Engineer: The target is a zinc finger domain-containing protein from Actinomycetes: MNRVDIPEILELVGISATDIAITHWHTTIGHLGIATVREAIEIHQRANTFLPTAREILDIAADIHERDNPTLQPARRHAVMTAYTLTGSLNHACPRCGAKPGDTCTAVTGLEAHAPCVARLTRKTVAA

The starting binder is an antibody Fv: VH: QVQLKQSGPGLVQPSQSLSITCTVSGFQLEESSVHWVRQSPGKGLEWLGVIRAADYESYNTPFTSRLSINKDNSKSQVFFKMNSLQSNDTAIYYCARGSYGSLSAMEYWGQGTLVTVSA VL: DILLTQSPVILSVSPGERVSFSCRASQSSDDRLHWYQQRTNGSPRLLIKYVDELESGIPSRFSGSGSGTDFTLSINSVESEDIADYYCQQRIGRLRTFGAGTKLELK

Backbone model:
Amino acid sequence: MNRVDIPEILELVGISATDIAITHWHTTIGHLGIATVREAIEIHQRANTFLPTAREILDIAADIHERDNPTLQPARRHAVMTAYTLTGSLNHACPRCGAKPGDTCTAVTGLEAHAPCVARLTRKTVAA
Amino acid sequence: QVQLKQSGPGLVQPSQSLSITCTVSGFQLEESSVHWVRQSPGKGLEWLGVIRAADYESYNTPFTSRLSINKDNSKSQVFFKMNSLQSNDTAIYYCARGSYGSLSAMEYWGQGTLVTVSA
Amino acid sequence: DILLTQSPVILSVSPGERVSFSCRASQSSDDRLHWYQQRTNGSPRLLIKYVDELESGIPSRFSGSGSGTDFTLSINSVESEDIADYYCQQRIGRLRTFGAGTKLELK
């Protein structure tokens, strides 16, 4: 956002739009989009009775960005961990891949598998 | 009067699971984040993860496969569960409230839970 | 790697002296750097957030300064109650990282 947008932001926060305040806020949050900054102010105002600092708004904006830009790994791992949790599969070794209790299963590539091995889910030897 | 009270100390055998309950008062879990941090002689203070007001979690990279943080807003409780503990997981485990609902600073801390993993 | 290097490891001072704690970050965090005090058998206590913002209830003898990757915590006149370990902590993206700490002790 541009320096000319900062007085509106300061009004939303409840801070007087002095030249010092405008410069400080623009330097700190000026690289952010105005919609993101408005949402960050709203979040702060719901959780707190004190006026936010520009640095607090910057930090909340980082949380908004993380919410809106999830990494593929967290979504995939959540599904994988759900499967382990529902079955109790971490409580014993995997008879197929050899994963120890507490470790997730390993694909043939050496990377973490997308799901528990079927043999692990049944808690039986592979020979059955 | 913000307070975070943790469940008591634990002795855990290798490869077993750890569960800690953090009961909060003086704020609502719907409006704030709760972090988990551990402290050990070998690694010092180590951030483990956070659960946000909106039930969105983030975990430190080494723990993503074995750590789960959940909460019950109506009971004002946060649940920490870590699987597959080894001797180097021996530490004091803390829950802490984020400053102003922020995820950056940890303003209020629980009393800590000493967890010992037998060798 | 994301690292916070605190120096020195131990500070030995007499009451009334000015003392400074150094924290050097391997990466800038846009001033998302915070300072904690931990007394023996106590939980960490937030002293200063965002480099220089003193927490409510913390004595004014504590102050913070710095920018970029180099940060300083100062106590302008050490009191016996200030004997503790001091940690810096930063946020980079989703991660939080602590320094190894500096121990403050009396001579």

How does it sit?

Analyst: Every structure and outcome here is a model's prediction, untested by experiment. Numbering runs sequentially along each chain; H: and L: mark the heavy and light chains, and unprefixed residues belong to the target.

The Fv lies along a charged helix. L:Asp31, L:Asp52 and L:Glu53 form salt bridges with Arg55, while L:Lys49 pairs with Glu56. L:Arg91 bridges Asp59, Asp63 and Glu66, with L:Arg32 also at Asp59 and H:Arg52 at Glu66. L:Tyr50 rests on the helix, and H:Tyr100 packs against the loop residues Asn48 and Phe50.

Engineer: What happens with H:Tyr56Trp and L:Asp31Tyr?

Analyst: Predicted affinity increases, and this variant becomes the template. In CDR-H2, H:Tyr56 touches Glu66 and hydrogen-bonds to its backbone; tryptophan gives up that bond but covers Asp63, Glu66 and Arg67. In CDR-L1, L:Tyr31 trades the Arg55 salt bridge for packing on Thr28 and Arg55. The pose shifts, adding contacts with Leu58, Leu72 and Arg77. Broad rings may suit the carbon stems of these charged side chains, though neither change can take the credit alone.

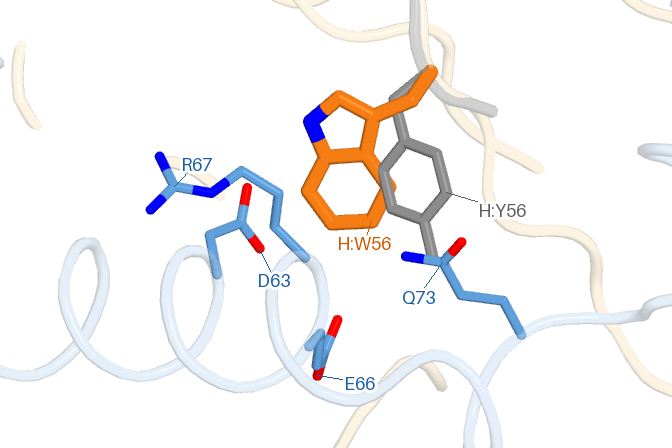
H:Tyr56Trp by Asp63, Glu66 and Arg67, with the old binder overlaid on the new pose; old side chains are gray, new ones orange and target residues blue. Each close-up shows one of several predicted models, with close polar atoms joined by dashes; the description keeps to bonds found in a majority of the models.

Engineer: And H:Tyr59Trp, H:Ser104His and L:Tyr31Glu?

Analyst: Computed binding goes down, so the template stays. H:Trp59 packs on Pro74 and Arg77 but lacks the tyrosine's hydrogen bond to Arg77. In CDR-H3, H:Ser104 bonds to Asp59 through backbone and side chain, whereas histidine only grazes it. L:Glu31 restores a salt bridge to Arg55 at the expense of ring packing, apparently too little compensation.

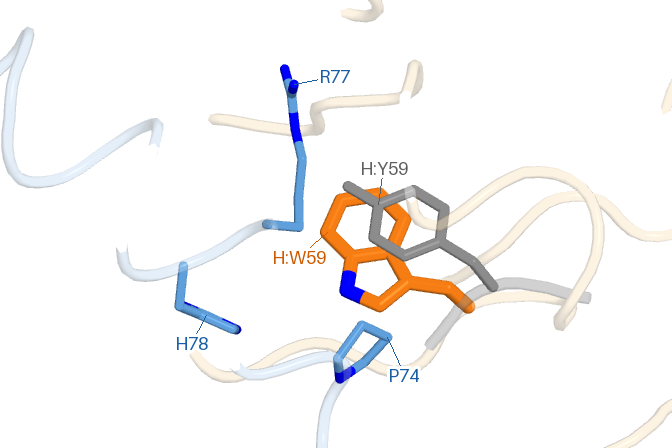
H:Tyr59Trp beside Pro74, Arg77 and His78.

Engineer: What about H:Ser58Tyr, L:Asp30Leu and L:Tyr50Gln?

Analyst: That is a large predicted loss, with no reliable pose. H:Ser58 and L:Asp30 only brush the target in the template, but L:Tyr50 in CDR-L2 packs across Arg55, Glu56 and Asp59, hydrogen-bonding to Arg55 and Asp59. Losing that ring is the likeliest cause, although the other changes could add crowding.

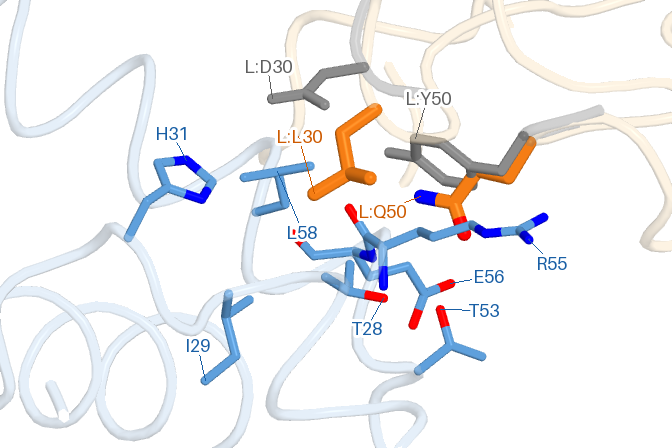
L:Tyr50Gln and L:Asp30Leu overlaid on the earlier pose, near Arg55, Glu56 and Leu58.

Engineer: How do H:Tyr100Asn and L:Asp52Tyr fare?

Analyst: The variant is far less likely to bind, by the model, which cannot place it with confidence. Asparagine offers little to replace the ring of H:Tyr100 against Asn48 and Phe50, and a neutral L:Tyr52 cannot keep the salt bridge to Arg55. Either could be responsible.

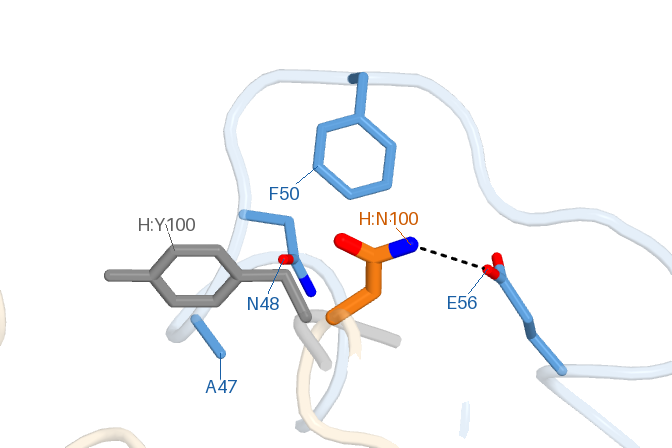
H:Tyr100Asn near Ala47, Asn48, Phe50 and Glu56.

Engineer: Take L:Asp30Ser, L:Tyr31Lys and L:Arg91Phe.

Analyst: The predicted effect is strongly negative, and no dependable pose emerges. L:Arg91 in CDR-L3 pairs with Asp59, Asp63 and Glu66, and phenylalanine would leave that acidic cluster short of a positive partner. Lysine at L:31 also replaces a ring with a like charge near Arg55. L:Asp30 has little contact to lose.

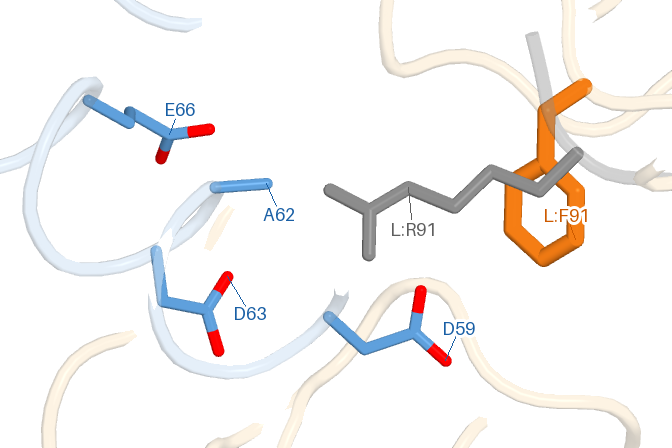
L:Arg91Phe beside Asp59, Ala62, Asp63 and Glu66.

Engineer: What comes of H:Arg52Tyr with L:Tyr31Leu?

Analyst: Predicted affinity decreases sharply, leaving the placement uncertain. In the template, H:Arg52 forms salt bridges with Asp63 and Glu66, which tyrosine cannot reproduce. Leucine at L:31 is hydrophobic but lacks the flat face that lies against Thr28 and Arg55. Both may matter.

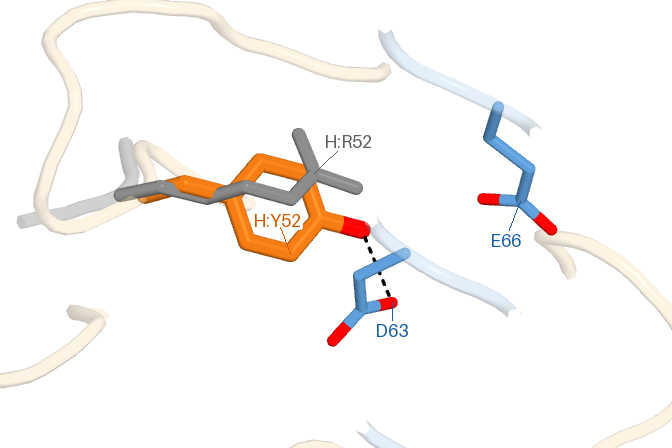
H:Arg52Tyr next to Asp63 and Glu66.

Engineer: And L:Tyr31His by itself?

Analyst: Computed binding goes down. Histidine still packs on Arg55 but no longer reaches Thr28. The pose shifts, and although L:Glu53 gains a salt bridge to Arg55, contacts with Leu58, Leu72 and Arg77 disappear. This single change suggests that tyrosine's greater reach is useful here.

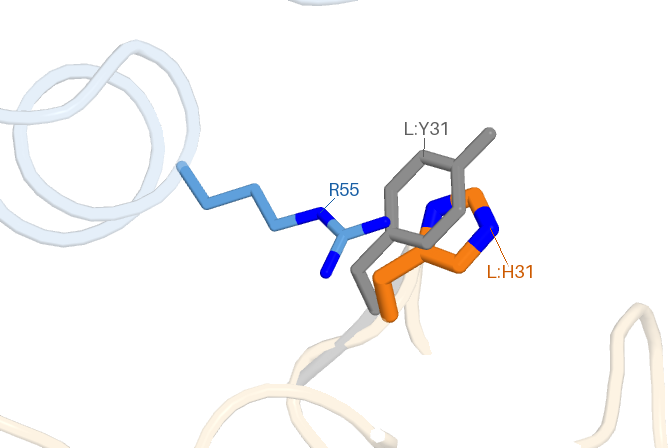
L:Tyr31His by Arg55, with the old binder overlaid on the new pose.

Engineer: How about L:Asp30Ser, L:Tyr50Val and L:Arg94Ser?

Analyst: They bring a steep predicted loss, without a trustworthy pose. Valine can supply neither the broad ring nor the hydroxyl of L:Tyr50. Serine is much shorter than L:Arg94, which lies along Glu66, Leu72 and Gln73. The effects cannot be separated, but replacing L:Tyr50 again accompanies a collapse.

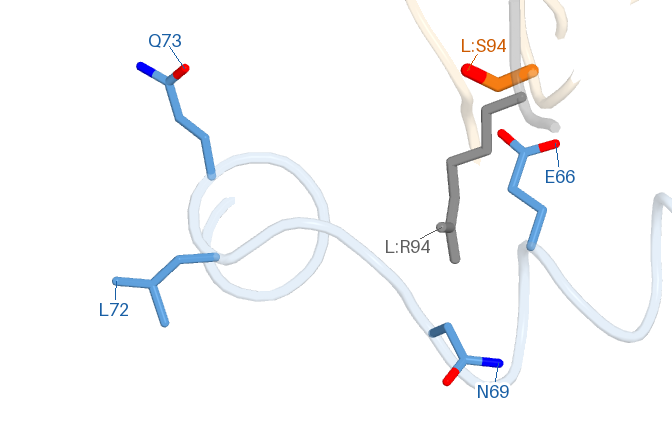
L:Arg94Ser near Glu66, Asn69, Leu72 and Gln73.

Engineer: What do H:Ser58Ile, L:Tyr31Pro and L:Arg32Lys do?

Analyst: Binding becomes much less likely, by the model, and the pose is unresolved. Proline removes the aromatic ring at L:31 and may distort CDR-L1. Lysine keeps the charge of L:Arg32 but may not reach both Asp59 and the Leu58 backbone. Isoleucine adds bulk where H:Ser58 just skims Glu66.

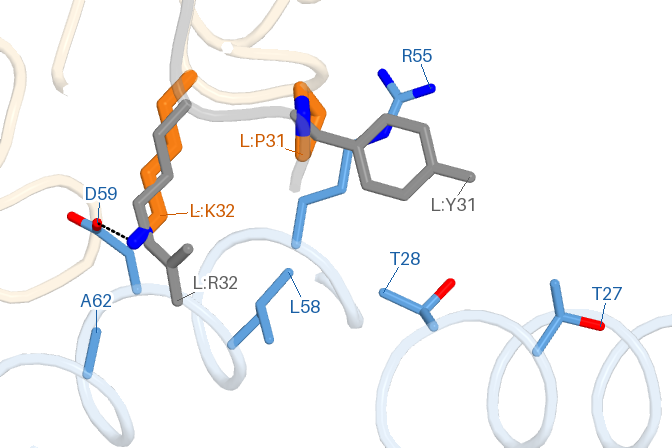
L:Arg32Lys and L:Tyr31Pro near Thr28, Arg55, Leu58 and Asp59.

Engineer: And L:Tyr50Gln paired with L:Asp52Leu?

Analyst: Computed binding drops a long way, with no convincing pose. Arg55 stands to lose both the ring of L:Tyr50 and the opposite charge of L:Asp52. These CDR-L2 residues probably help anchor the helix, though neither is changed alone.

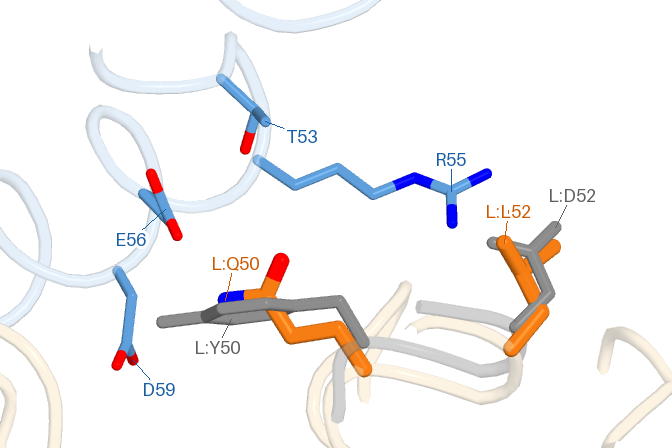
L:Tyr50Gln and L:Asp52Leu beside Thr53, Arg55, Glu56 and Asp59.

Engineer: What about H:Leu103Gly, L:Arg32Phe and L:Gly93Tyr?

Analyst: Predicted affinity increases greatly, making this the new template. L:Phe32 gives up the arginine's Asp59 salt bridge and Leu58 backbone bond, and packs on Leu58, Asp59 and Ala62 instead. Leu58 and Ala62 offer a nonpolar patch that plausibly suits a ring. L:Tyr93 lies against His65 and Glu66, where glycine makes almost no contact. H:Gly103 loses the leucine's contacts with Asp59 and Asp63, and L:Arg94 leaves Leu72 and Gln73. The gain belongs to the three changes together.

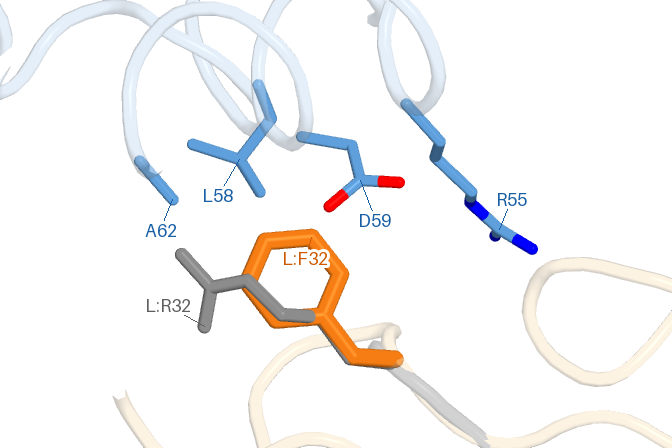
L:Arg32Phe by Leu58, Asp59 and Ala62, with the old binder overlaid on the new pose.

Engineer: From there, H:Trp56Leu, H:Ser104Ala and L:Phe32Asp?

Analyst: The predicted effect is heavily negative, and the Fv sits differently. H:Leu56 lands on Leu32, Ala61, Ala62 and His65, away from the tryptophan's place on Glu66 and Arg67. H:Ala104 loses the serine's bonds to Asp59, and L:Asp32 moves to Thr71. An acid would plausibly be unwelcome beside Leu58 and Asp59, but all three changes remove established contacts.

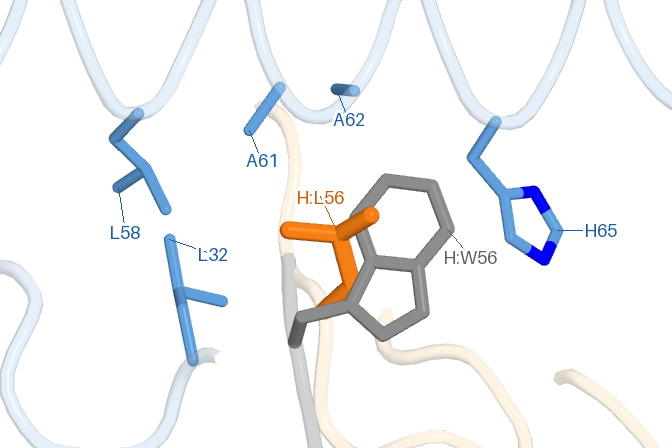
H:Trp56Leu near Leu32, Ala61, Ala62 and His65, with the old binder overlaid on the new pose.

Engineer: What does L:Phe32Gly do alone?

Analyst: It causes a large predicted loss. The packing of L:Phe32 on Leu58, Asp59 and Ala62 vanishes, and glycine holds no lasting contact. The pose shifts, and despite a few new contacts elsewhere, H:Tyr100 comes away from His44, Phe50 and Glu56. The phenylalanine seems to help seat both chains.

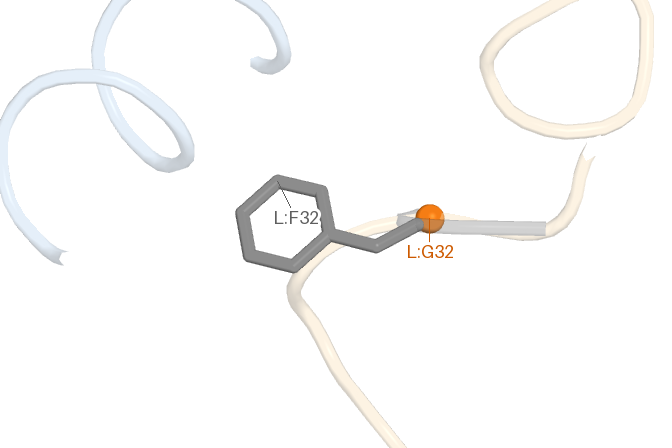
L:Phe32Gly, with the old binder overlaid on the new pose and no target residue near enough to draw.

Engineer: And L:Arg94Gly?

Analyst: Predicted affinity is about unchanged, and the template keeps its arginine. Glycine loses the Glu66 salt bridge and the bond to the Asn69 backbone. As the pose shifts, L:Leu95 picks up Pro74 while L:Tyr93 leaves Glu66. The arginine looks dispensable here, perhaps because Glu66 has other partners.

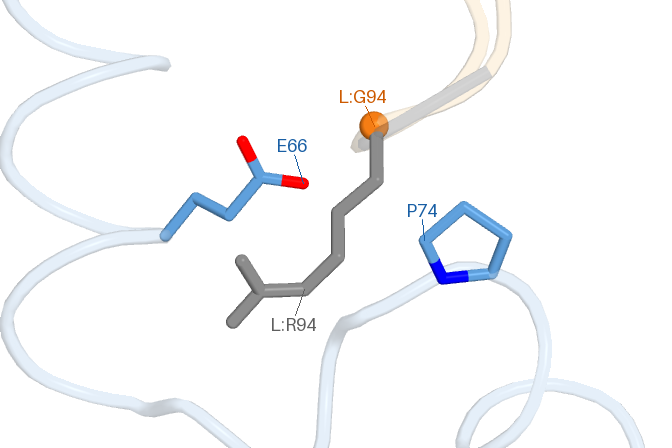
L:Arg94Gly near Glu66 and Pro74, with the old binder overlaid on the new pose.

Engineer: How does L:Val51Tyr fare?

Analyst: Computed binding goes down. Both valine and tyrosine only graze Arg55, so the local contacts don't explain it. The pose shifts, and H:Tyr100 exchanges His44, Asn48 and Phe50 for Ile43 and Ala47, which may be a poorer fit.

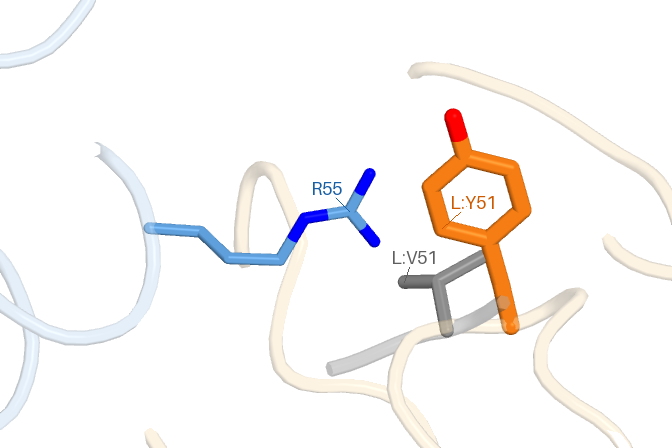
L:Val51Tyr beside Arg55.

Engineer: What about H:Ser102Pro?

Analyst: That is a predicted gain, and it joins the template. The serine makes only glancing contact with Asp59, Ile60 and Asp63, whereas proline packs on Ile43 and Ile60. H:Tyr100 loses its packing on Asn48 but gains Ile60 and a hydrogen bond to the Glu56 backbone. Proline's nonpolar ring probably suits the isoleucines, and may also stiffen CDR-H3.

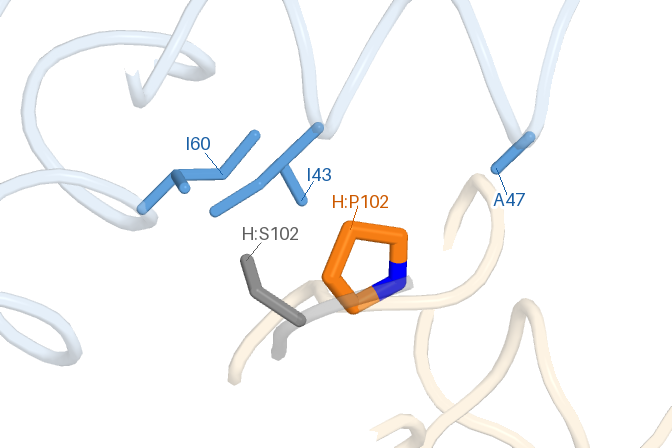
H:Ser102Pro by Ile43, Ala47 and Ile60, with the old binder overlaid on the new pose.

Engineer: Which design comes out best overall?

Analyst: The one carrying H:Tyr56Trp, H:Ser102Pro, H:Leu103Gly, L:Asp31Tyr, L:Arg32Phe and L:Gly93Tyr. Its predicted affinity is far above the starting design's, and its interface is modelled with confidence.

Its sequences are: VH: QVQLKQSGPGLVQPSQSLSITCTVSGFQLEESSVHWVRQSPGKGLEWLGVIRAADWESYNTPFTSRLSINKDNSKSQVFFKMNSLQSNDTAIYYCARGSYGPGSAMEYWGQGTLVTVSA VL: DILLTQSPVILSVSPGERVSFSCRASQSSDYFLHWYQQRTNGSPRLLIKYVDELESGIPSRFSGSGSGTDFTLSINSVESEDIADYYCQQRIYRLRTFGAGTKLELK

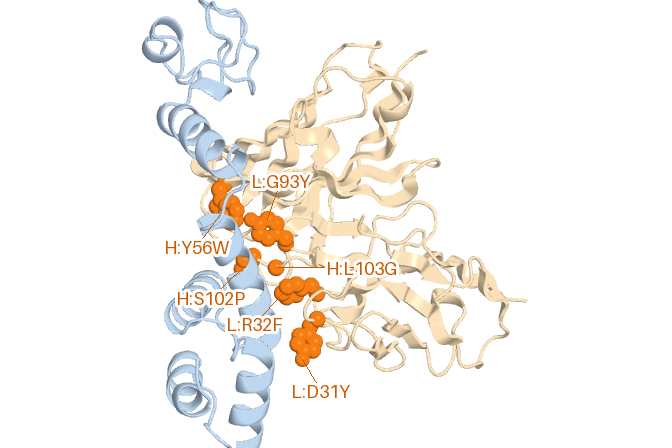
The whole final complex, with the target pale blue, the binder pale orange and side chains that differ from the start as orange spheres.

Engineer: So what does this target want from a binder?

Analyst: The predictions favor rings packed around a core of paired charges. Single changes give the clearest support for tyrosine at L:31 on Thr28 and Arg55, phenylalanine at L:32 on Leu58 and Ala62, and proline at H:102 against Ile43 and Ile60.

Combined changes suggest keeping H:Arg52 and L:Arg91 at the acidic cluster of Asp59, Asp63 and Glu66, L:Asp52 opposite Arg55, and the small H:Ser104 bonded to Asp59. They also favor the aromatic side chains of L:Tyr50, H:Trp56, H:Tyr100 and L:Tyr93.

Avoid shrinking the interface rings or swapping them for charges, stripping the acidic cluster of its central arginines, or adding bulk at L:51. Not every salt bridge needs preserving: L:Arg94 can go with little predicted effect, and the favored design trades those at L:31 and L:32 for packing.